The binder covers a patch on an HPr family protein of the phosphotransferase system, from Spirochaetota, where beta strands lie beside a helix. The patch offers nonpolar side chains to rest against and strand backbone available for hydrogen bonds. The binder is a nanobody (VHH), and residues are numbered sequentially along each chain, not by an antibody scheme. Every structure and outcome here is computed, and none comes from a binding measurement.

Target sequence: MVNRELTVCNRAGIHARPAANIVKLANKFKSELFLEKETMKINGKSIMGIITLGATYQSKINMICEGPDEQEMADAIQNLFKNRFEE

Starting nanobody sequence: ELQLVESGGGLVQAGGSLTVSCAASGRTTSITVMGWSRQAPGKERELVAGIILGKFIKYADSVKGRFTISRDNAKNTLYLQMNSLKPEDTAMYYCAASRVFYGDPLIVKNYDYWGQGTQVTVSG

In silico complex, binder last:
Amino acid sequence: MVNRELTVCNRAGIHARPAANIVKLANKFKSELFLEKETMKINGKSIMGIITLGATYQSKINMICEGPDEQEMADAIQNLFKNRFEE
Amino acid sequence: ELQLVESGGGLVQAGGSLTVSCAASGRTTSITVMGWSRQAPGKERELVAGIILGKFIKYADSVKGRFTISRDNAKNTLYLQMNSLKPEDTAMYYCAASRVFYGDPLIVKNYDYWGQGTQVTVSG
């Protein structure tokens, strides 16, 4: 299990386009992806789940990766957050 | 372990009202989504209402405007208030919950925990 804190770096926050990019990247990996904000935990491979999280600019989000490629997934997803979901 | 126990089912005449309850016990922390499903004889289980705690509520079209889902956080109890009941609302009603929001709360696969059900029978 990999657990890391992420920051939402794009000013519009996590809406449909960033959410789609997160799901697209996460689906390249075999591991499970969960995102957690406050007390709400969502499936990071679900666009609806990610949007429902309600993450705005500068929000802190806990990332949890569980599976055979959890480190690679965590690194890729963290990089996507750092790049304002432009990859 | 999280357990869900439904109550409040019964016999009601068409046009009447009934409220069913679901008591959650055990590890109730971190519940993210709850819902009510129903299963009529010979039919598949269907979600009629779901609540994403602190976010929003979604209803199936068949019950929208007649049913109201709500939750008492202090009592860990989920309610379904059913008004304007019809014979086609007759079913076993099941409470459902998950600690993870997987997606659409009207999809059975998106719930990890289920109760044993309470029978609602609408005569008319």

In the starting model, the nanobody's CDR3 loop spans both parts of the patch. Its V100 lies against the target's strand residues F34, K41 and I42. Its F101 sits between the target's M40 and I42 on the strand side and M48, G49 and T52 on the helix side. From CDR2, K55 contacts target M40 and T52, and F56 also meets T52. From CDR1, T32 rests on target M40. Each trial makes an edit to the nanobody and is compared with the parent sequence, meaning the best design up to that point.

The first trial is V100->I, at the CDR3 valine that lies against target F34, K41 and I42. Predicted affinity is about the same, and the parent sequence keeps valine. Isoleucine meets the same target residues, which suggests that the site has room for a slightly larger branched side chain but offers nothing for the extra carbon.

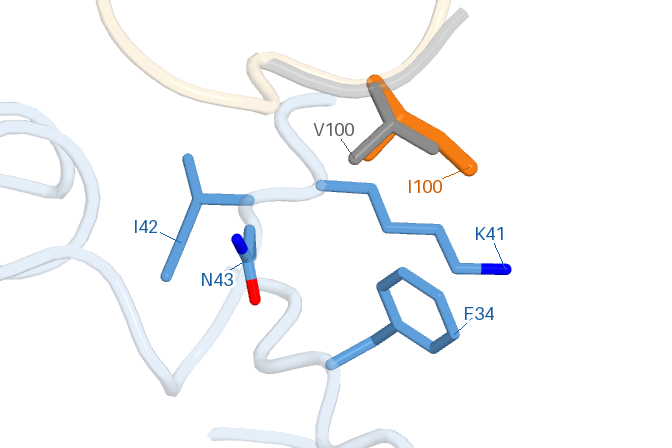
V100->I, with the old side chain in gray, the new one in orange, and target F34, K41, I42 and N43 in blue. Only one of the repeated predictions is pictured each time, with dashes for its possible hydrogen bonds; the text counts only contacts that most of the models share.

G103->Y puts an aromatic ring on a CDR3 glycine that only grazes target S46 and M48. The variant is a poorer predicted binder and is set aside. It has no reliable modelled position on the target, so its contacts cannot be read. The loop may need glycine's backbone freedom, or its lack of a side chain, where it passes the target helix.

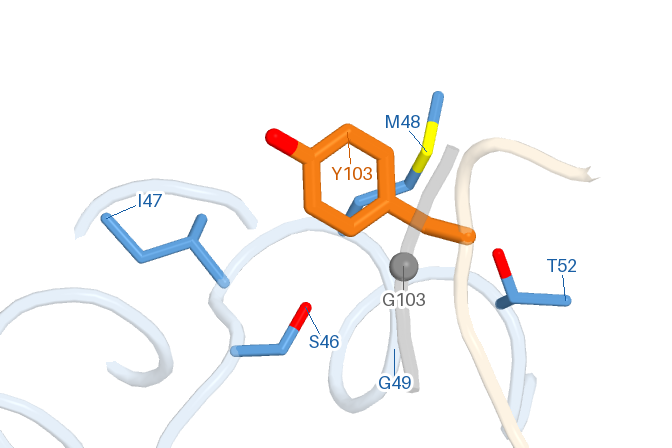
G103->Y laid onto the parent's pose, beside target S46, I47, M48, G49 and T52.

In CDR2, K55->H replaces the lysine that lies along target M40 and T52. Predicted affinity decreases, so lysine stays. The modelled complex becomes uncertain, but one plausible reason is that lysine's long, flexible hydrocarbon stem fits against these residues in a way that a shorter, rigid imidazole cannot.

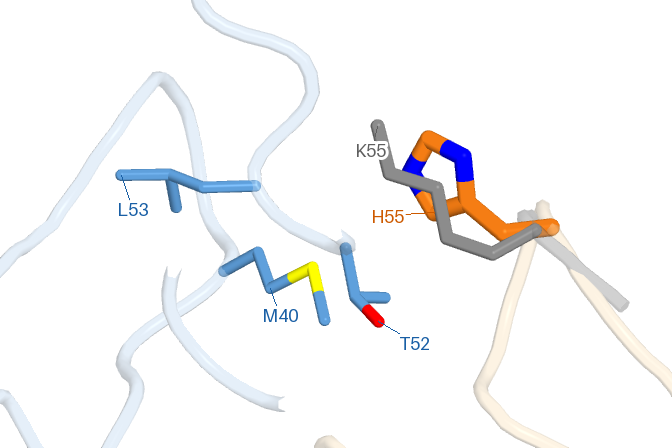
K55->H placed on the parent's pose, with target M40, T52 and L53.

The edit P105->A changes a CDR3 proline that has only a glancing contact with target M48. Predicted affinity increases, and this variant becomes the parent sequence. Alanine makes no consistent contact with the target, so the contacts do not explain the gain. Removing proline's backbone constraint may help the neighbouring loop residues settle onto the patch.

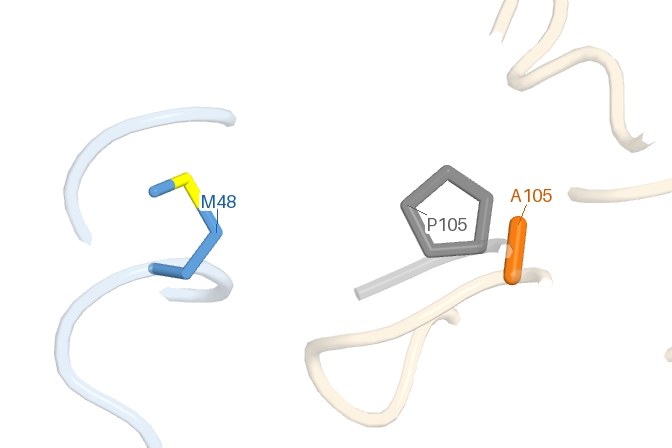
P105->A, shown with target M48.

I52->G removes the side chain of a CDR2 isoleucine that lightly brushes target M40 and T52. The result is a much poorer predicted binder, and isoleucine is retained. No dependable arrangement of the complex emerges. So large a loss from so faint a contact suggests a structural role: a side chain here may support the nanobody's binding loops, which glycine would leave looser.

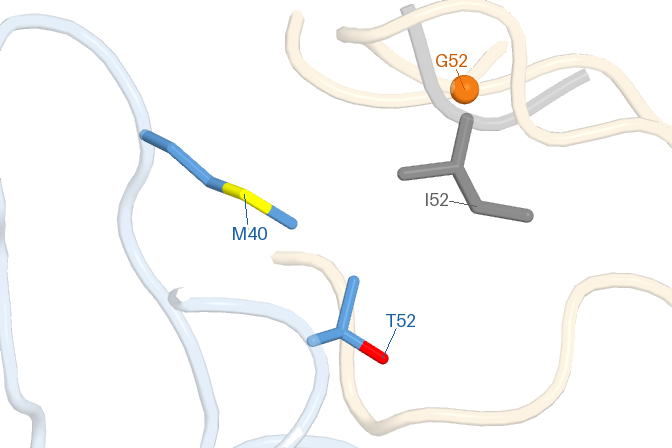
I52->G overlaid on the parent's pose, near target M40 and T52.

With V100->R, a long, positively charged side chain replaces the valine resting on target F34, K41 and I42. Predicted affinity decreases sharply, and the edit is dropped. The variant cannot be placed on the target with confidence. Arginine probably fits badly where a compact nonpolar group sits, and its charge may be unwelcome beside target K41.

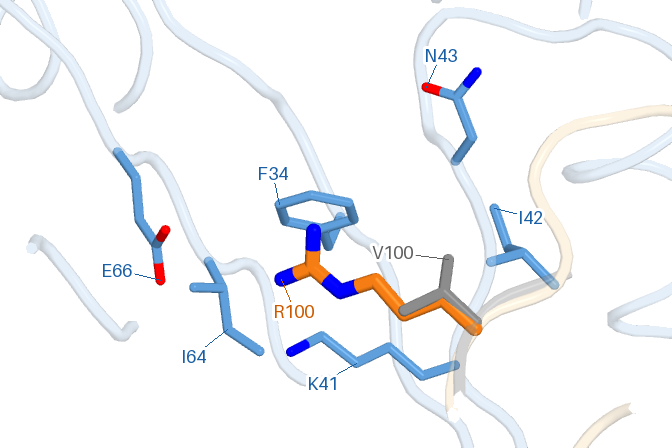
V100->R laid onto the parent's pose, among target F34, K41, I42, N43, I64 and E66.

T32->S takes a methyl group from the CDR1 threonine that rests on target M40. Predicted affinity holds roughly level, and the parent sequence is unchanged. Serine trades that contact for a hydrogen bond to the backbone of target K41, while the nanobody's F101 also loses its contact with M40. The polar gain and the nonpolar losses may roughly cancel.

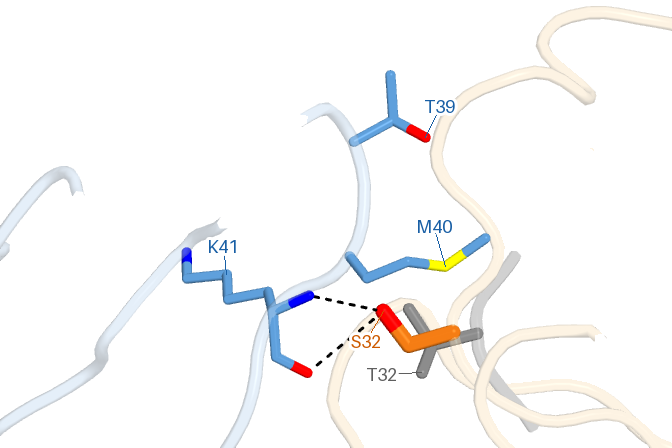
T32->S, with target T39, M40 and K41.

Y102->W enlarges the ring system of a CDR3 tyrosine that lies against target N43 and shares a backbone hydrogen bond with it. This variant is a better predicted binder and becomes the parent sequence, with A105 carried along. Tryptophan keeps both interactions with N43 and also reaches target F34. The broader indole probably helps by covering more nonpolar surface on the strands.

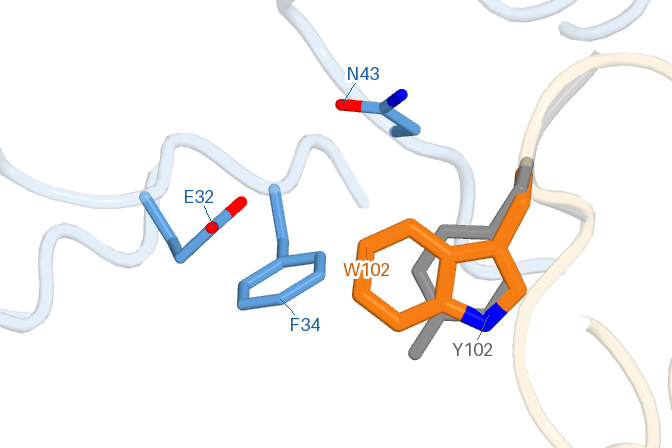
Y102->W beside target E32, F34 and N43.

In CDR1, T29->H alters a threonine that only skims target T39. There is no appreciable change in predicted affinity, so threonine remains. Histidine's contact with T39 is just as marginal, as would be expected for a position on the rim of the interface.

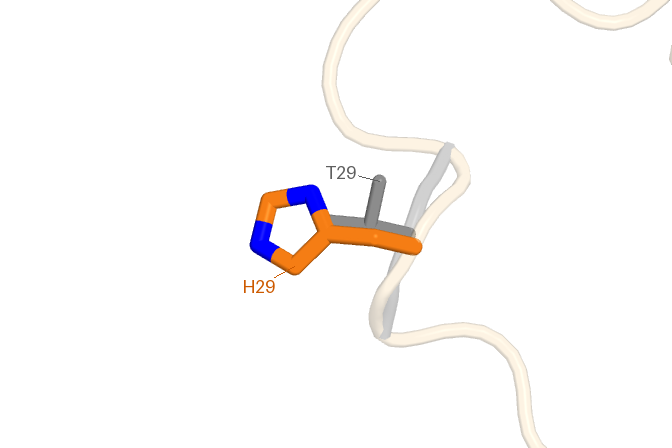
T29->H, with no target residue near enough to be drawn.

I52->V shortens by one carbon the CDR2 isoleucine that sits just within reach of target M40 and T52. Predicted affinity increases, and V52 joins W102 and A105 in the parent sequence. Valine has the same faint contacts, which leaves the gain unexplained by the interface itself. Taken with the glycine result, it suggests that a branched nonpolar side chain is needed for support and that the smaller one fits more comfortably.

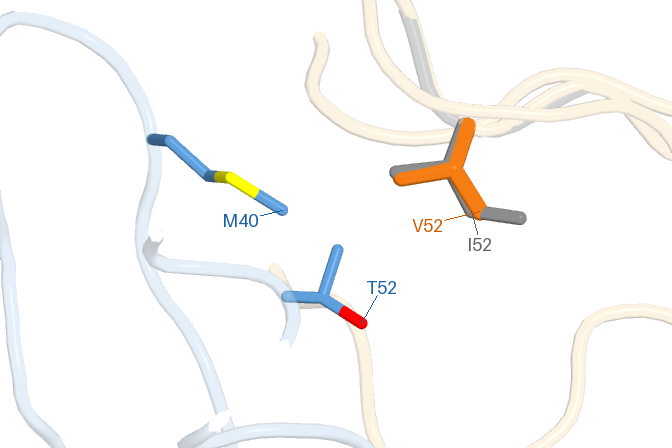
I52->V, shown with target M40 and T52.

G103->A adds a methyl group to the CDR3 glycine, which in the current parent sequence lightly touches target S46, M48 and G49. A large decrease in predicted affinity follows, and glycine is kept. The binding geometry is no longer well defined. Since both alanine and tyrosine are disfavored, the loop may need a conformation, or a close approach to the helix, that side chains obstruct.

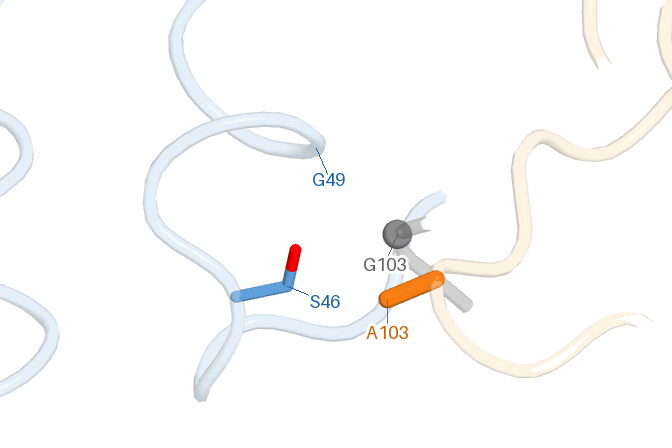
G103->A next to target S46 and G49.

T29->K brings a positive charge to the CDR1 position where threonine makes slight contact with target T39. The variant is about as good a predicted binder as the parent sequence and is not adopted. Lysine likewise only skims T39. Elsewhere, the nanobody's T32 and K55 gain hydrogen bonds to the backbone of target K41 and L53, respectively. Extra hydrogen bonds in a model evidently need not bring a predicted benefit.

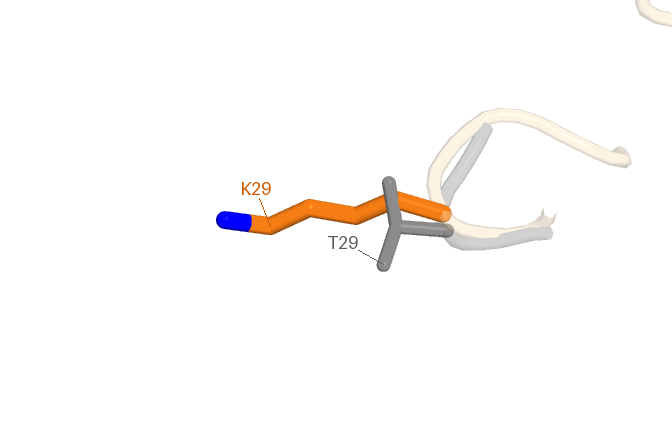
T29->K, with no target residue close enough to appear.

F101->Y adds a hydroxyl to the CDR3 ring that sits among target M40, I42, M48, G49 and T52, at a residue whose backbone hydrogen bonds to that of target K41 and N43. Predicted affinity decreases, and phenylalanine stays. Tyrosine keeps the backbone pairing and most of the contacts but loses M48, while the nanobody's K55 gains a hydrogen bond to the backbone of target L53. The hydroxyl is probably costly to bury in this largely nonpolar site and may shift the ring.

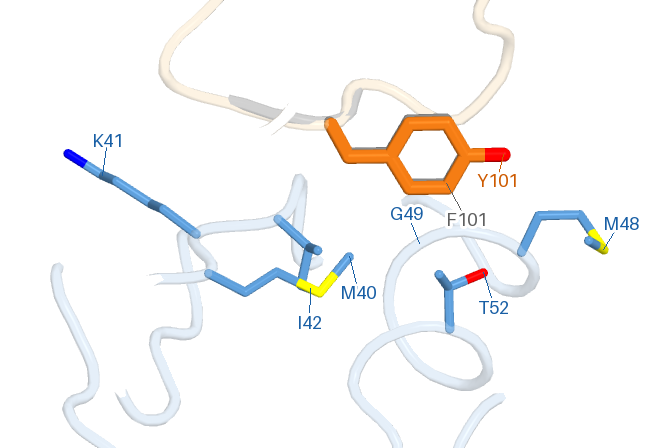
F101->Y among target M40, K41, I42, M48, G49 and T52.

V100->Y sets an aromatic side chain in place of the valine that contacts target F34, K41 and I42. This makes a far poorer predicted binder, and the parent sequence stands. The model gives no trustworthy placement from which to read contacts. With isoleucine tolerated and both arginine and tyrosine strongly disfavored, the site appears to suit compact aliphatic groups.

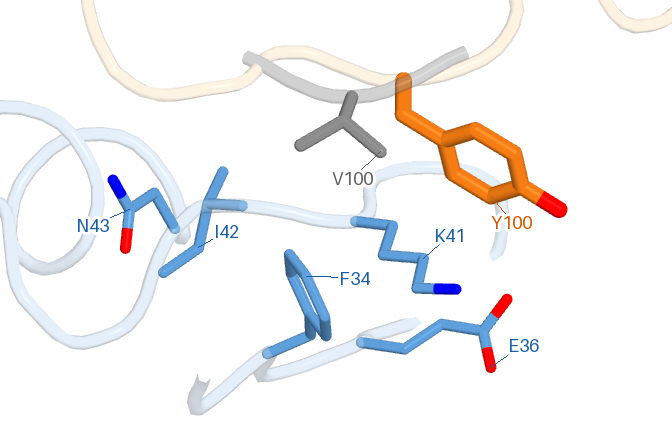
V100->Y, with target F34, E36, K41, I42 and N43.

W102->N substitutes a small amide for the tryptophan that covers target F34 and N43 and has a backbone hydrogen bond with the latter. The edit decreases predicted affinity and is not carried forward. Asparagine hydrogen bonds to N43, and the nanobody's V100 now reaches that residue too, but the ring's contacts are gone. This supports the inference that broad aromatic coverage matters here and that a hydrogen bond alone cannot replace it.

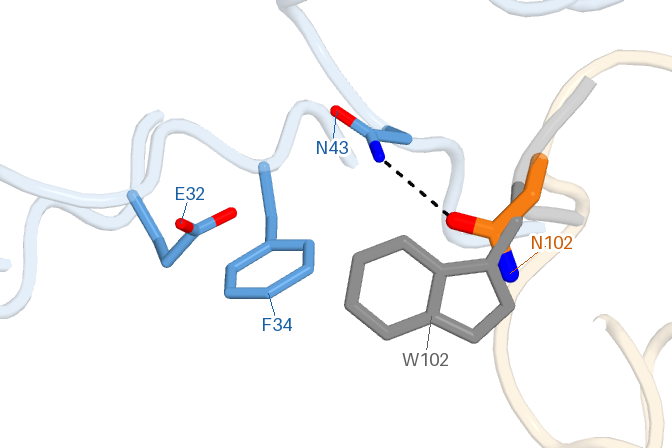
W102->N beside target E32, F34 and N43.

T32->R exchanges the CDR1 threonine lying against target M40 for arginine. Predicted affinity decreases greatly, so threonine is retained. How the variant would sit on the target is unresolved. Given that serine is tolerated, the likely difficulty is fitting a long, charged side chain so close to the target strand, possibly made worse by the charge of target K41.

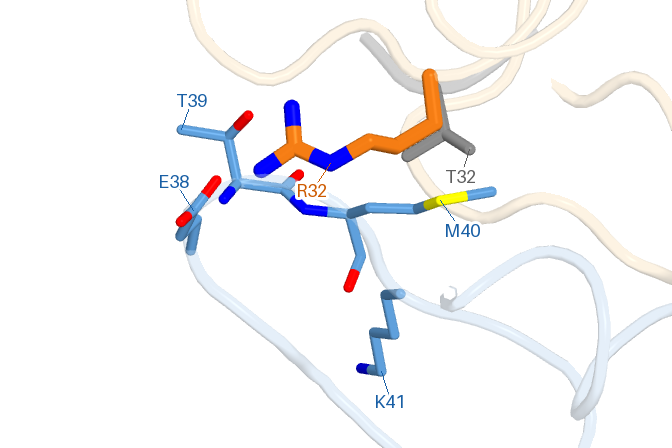
T32->R placed on the parent's pose, near target E38, T39, M40 and K41.

G103->P puts proline at the CDR3 glycine that brushes target S46, M48 and G49. The variant is a much poorer predicted binder and is discarded. As with the other edits here, the modelled complex is unreliable. Alanine and proline both cost more than the larger tyrosine, so bulk alone does not explain the pattern, and a need for glycine's backbone conformations seems more likely.

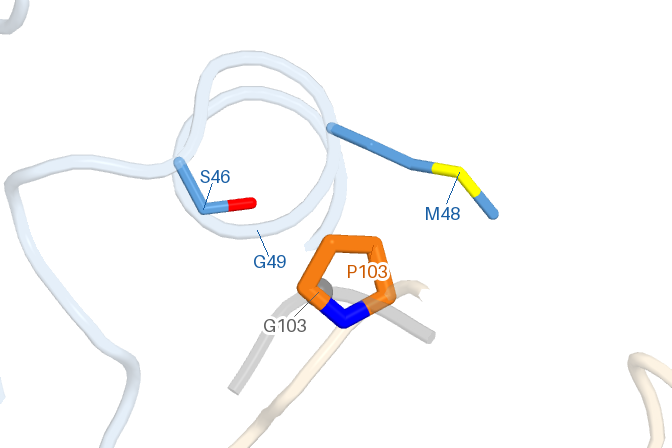
G103->P, shown with target S46, M48 and G49.

F101->Q places a flexible, polar side chain where phenylalanine contacts target M40, I42, M48, G49 and T52 and pairs through its backbone with target K41 and N43. Predicted affinity decreases steeply, and the parent sequence keeps phenylalanine. No convincing bound arrangement is found. Glutamine could in principle make the same backbone bonds, so the loss, larger than with tyrosine, points to the ring as what anchors this segment.

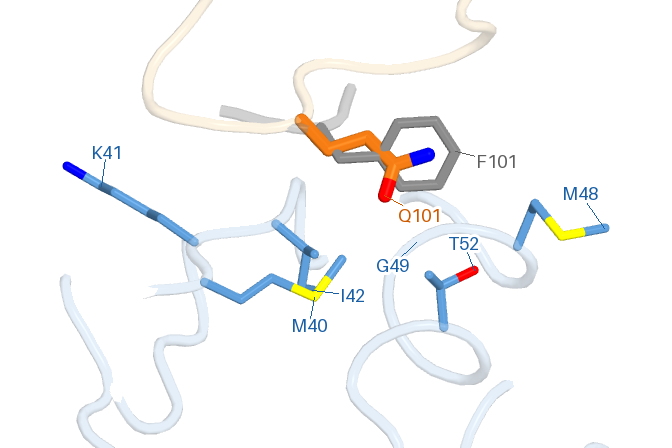
F101->Q overlaid on the parent's pose, among target M40, K41, I42, M48, G49 and T52.

The best design overall carries I52->V + Y102->W + P105->A and is a far better predicted binder than the starting nanobody. Each edit increases predicted affinity in the parent sequence in which it is tried. The interface is modelled with confidence and retains the starting contacts of the nanobody's T32, K55, F56, V100 and F101. In addition, its W102 reaches target F34, and its K55 hydrogen bonds to the backbone of target T52.

Final nanobody sequence: ELQLVESGGGLVQAGGSLTVSCAASGRTTSITVMGWSRQAPGKERELVAGIVLGKFIKYADSVKGRFTISRDNAKNTLYLQMNSLKPEDTAMYYCAASRVFWGDALIVKNYDYWGQGTQVTVSG

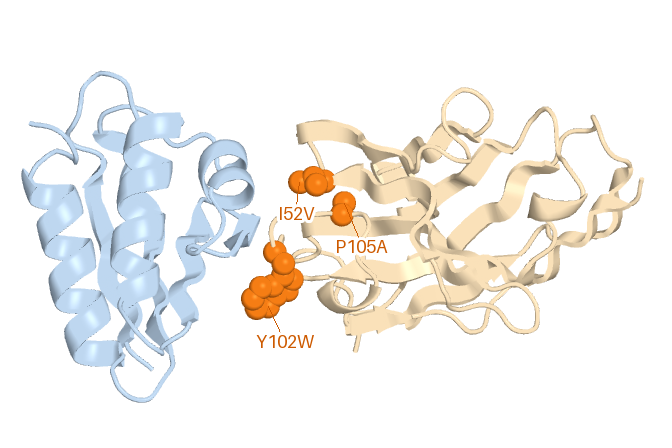
The whole final complex, with the target in pale blue, the nanobody in pale orange, and the side chains changed by I52->V + Y102->W + P105->A as orange spheres.

Against this target, the predictions favor an interface carried by nanobody positions 100 to 102. Position 100 needs a compact aliphatic side chain, valine or isoleucine, against target F34, K41 and I42. Position 101 is best served by phenylalanine, with its ring between strand and helix and its backbone paired with target K41 and N43. Position 102 favors a broad aromatic group, with tryptophan covering target F34 and N43. Around this core, the predictions prefer a small threonine or serine at nanobody position 32, and lysine over histidine at 55, along target M40 and T52. The nanobody's F56 also contacts T52, but no trial tests it.

Nanobody positions with little direct contact matter too, probably through loop shape: the predictions favor glycine at 103, alanine over proline at 105, and valine at 52. Position 29 is indifferent to the edits tried. The changes to avoid, on these predictions, are long or bulky side chains at 100, arginine at 32, added polarity at 101, loss of the ring at 102, removal of the side chain at 52, and replacement of the glycine at 103.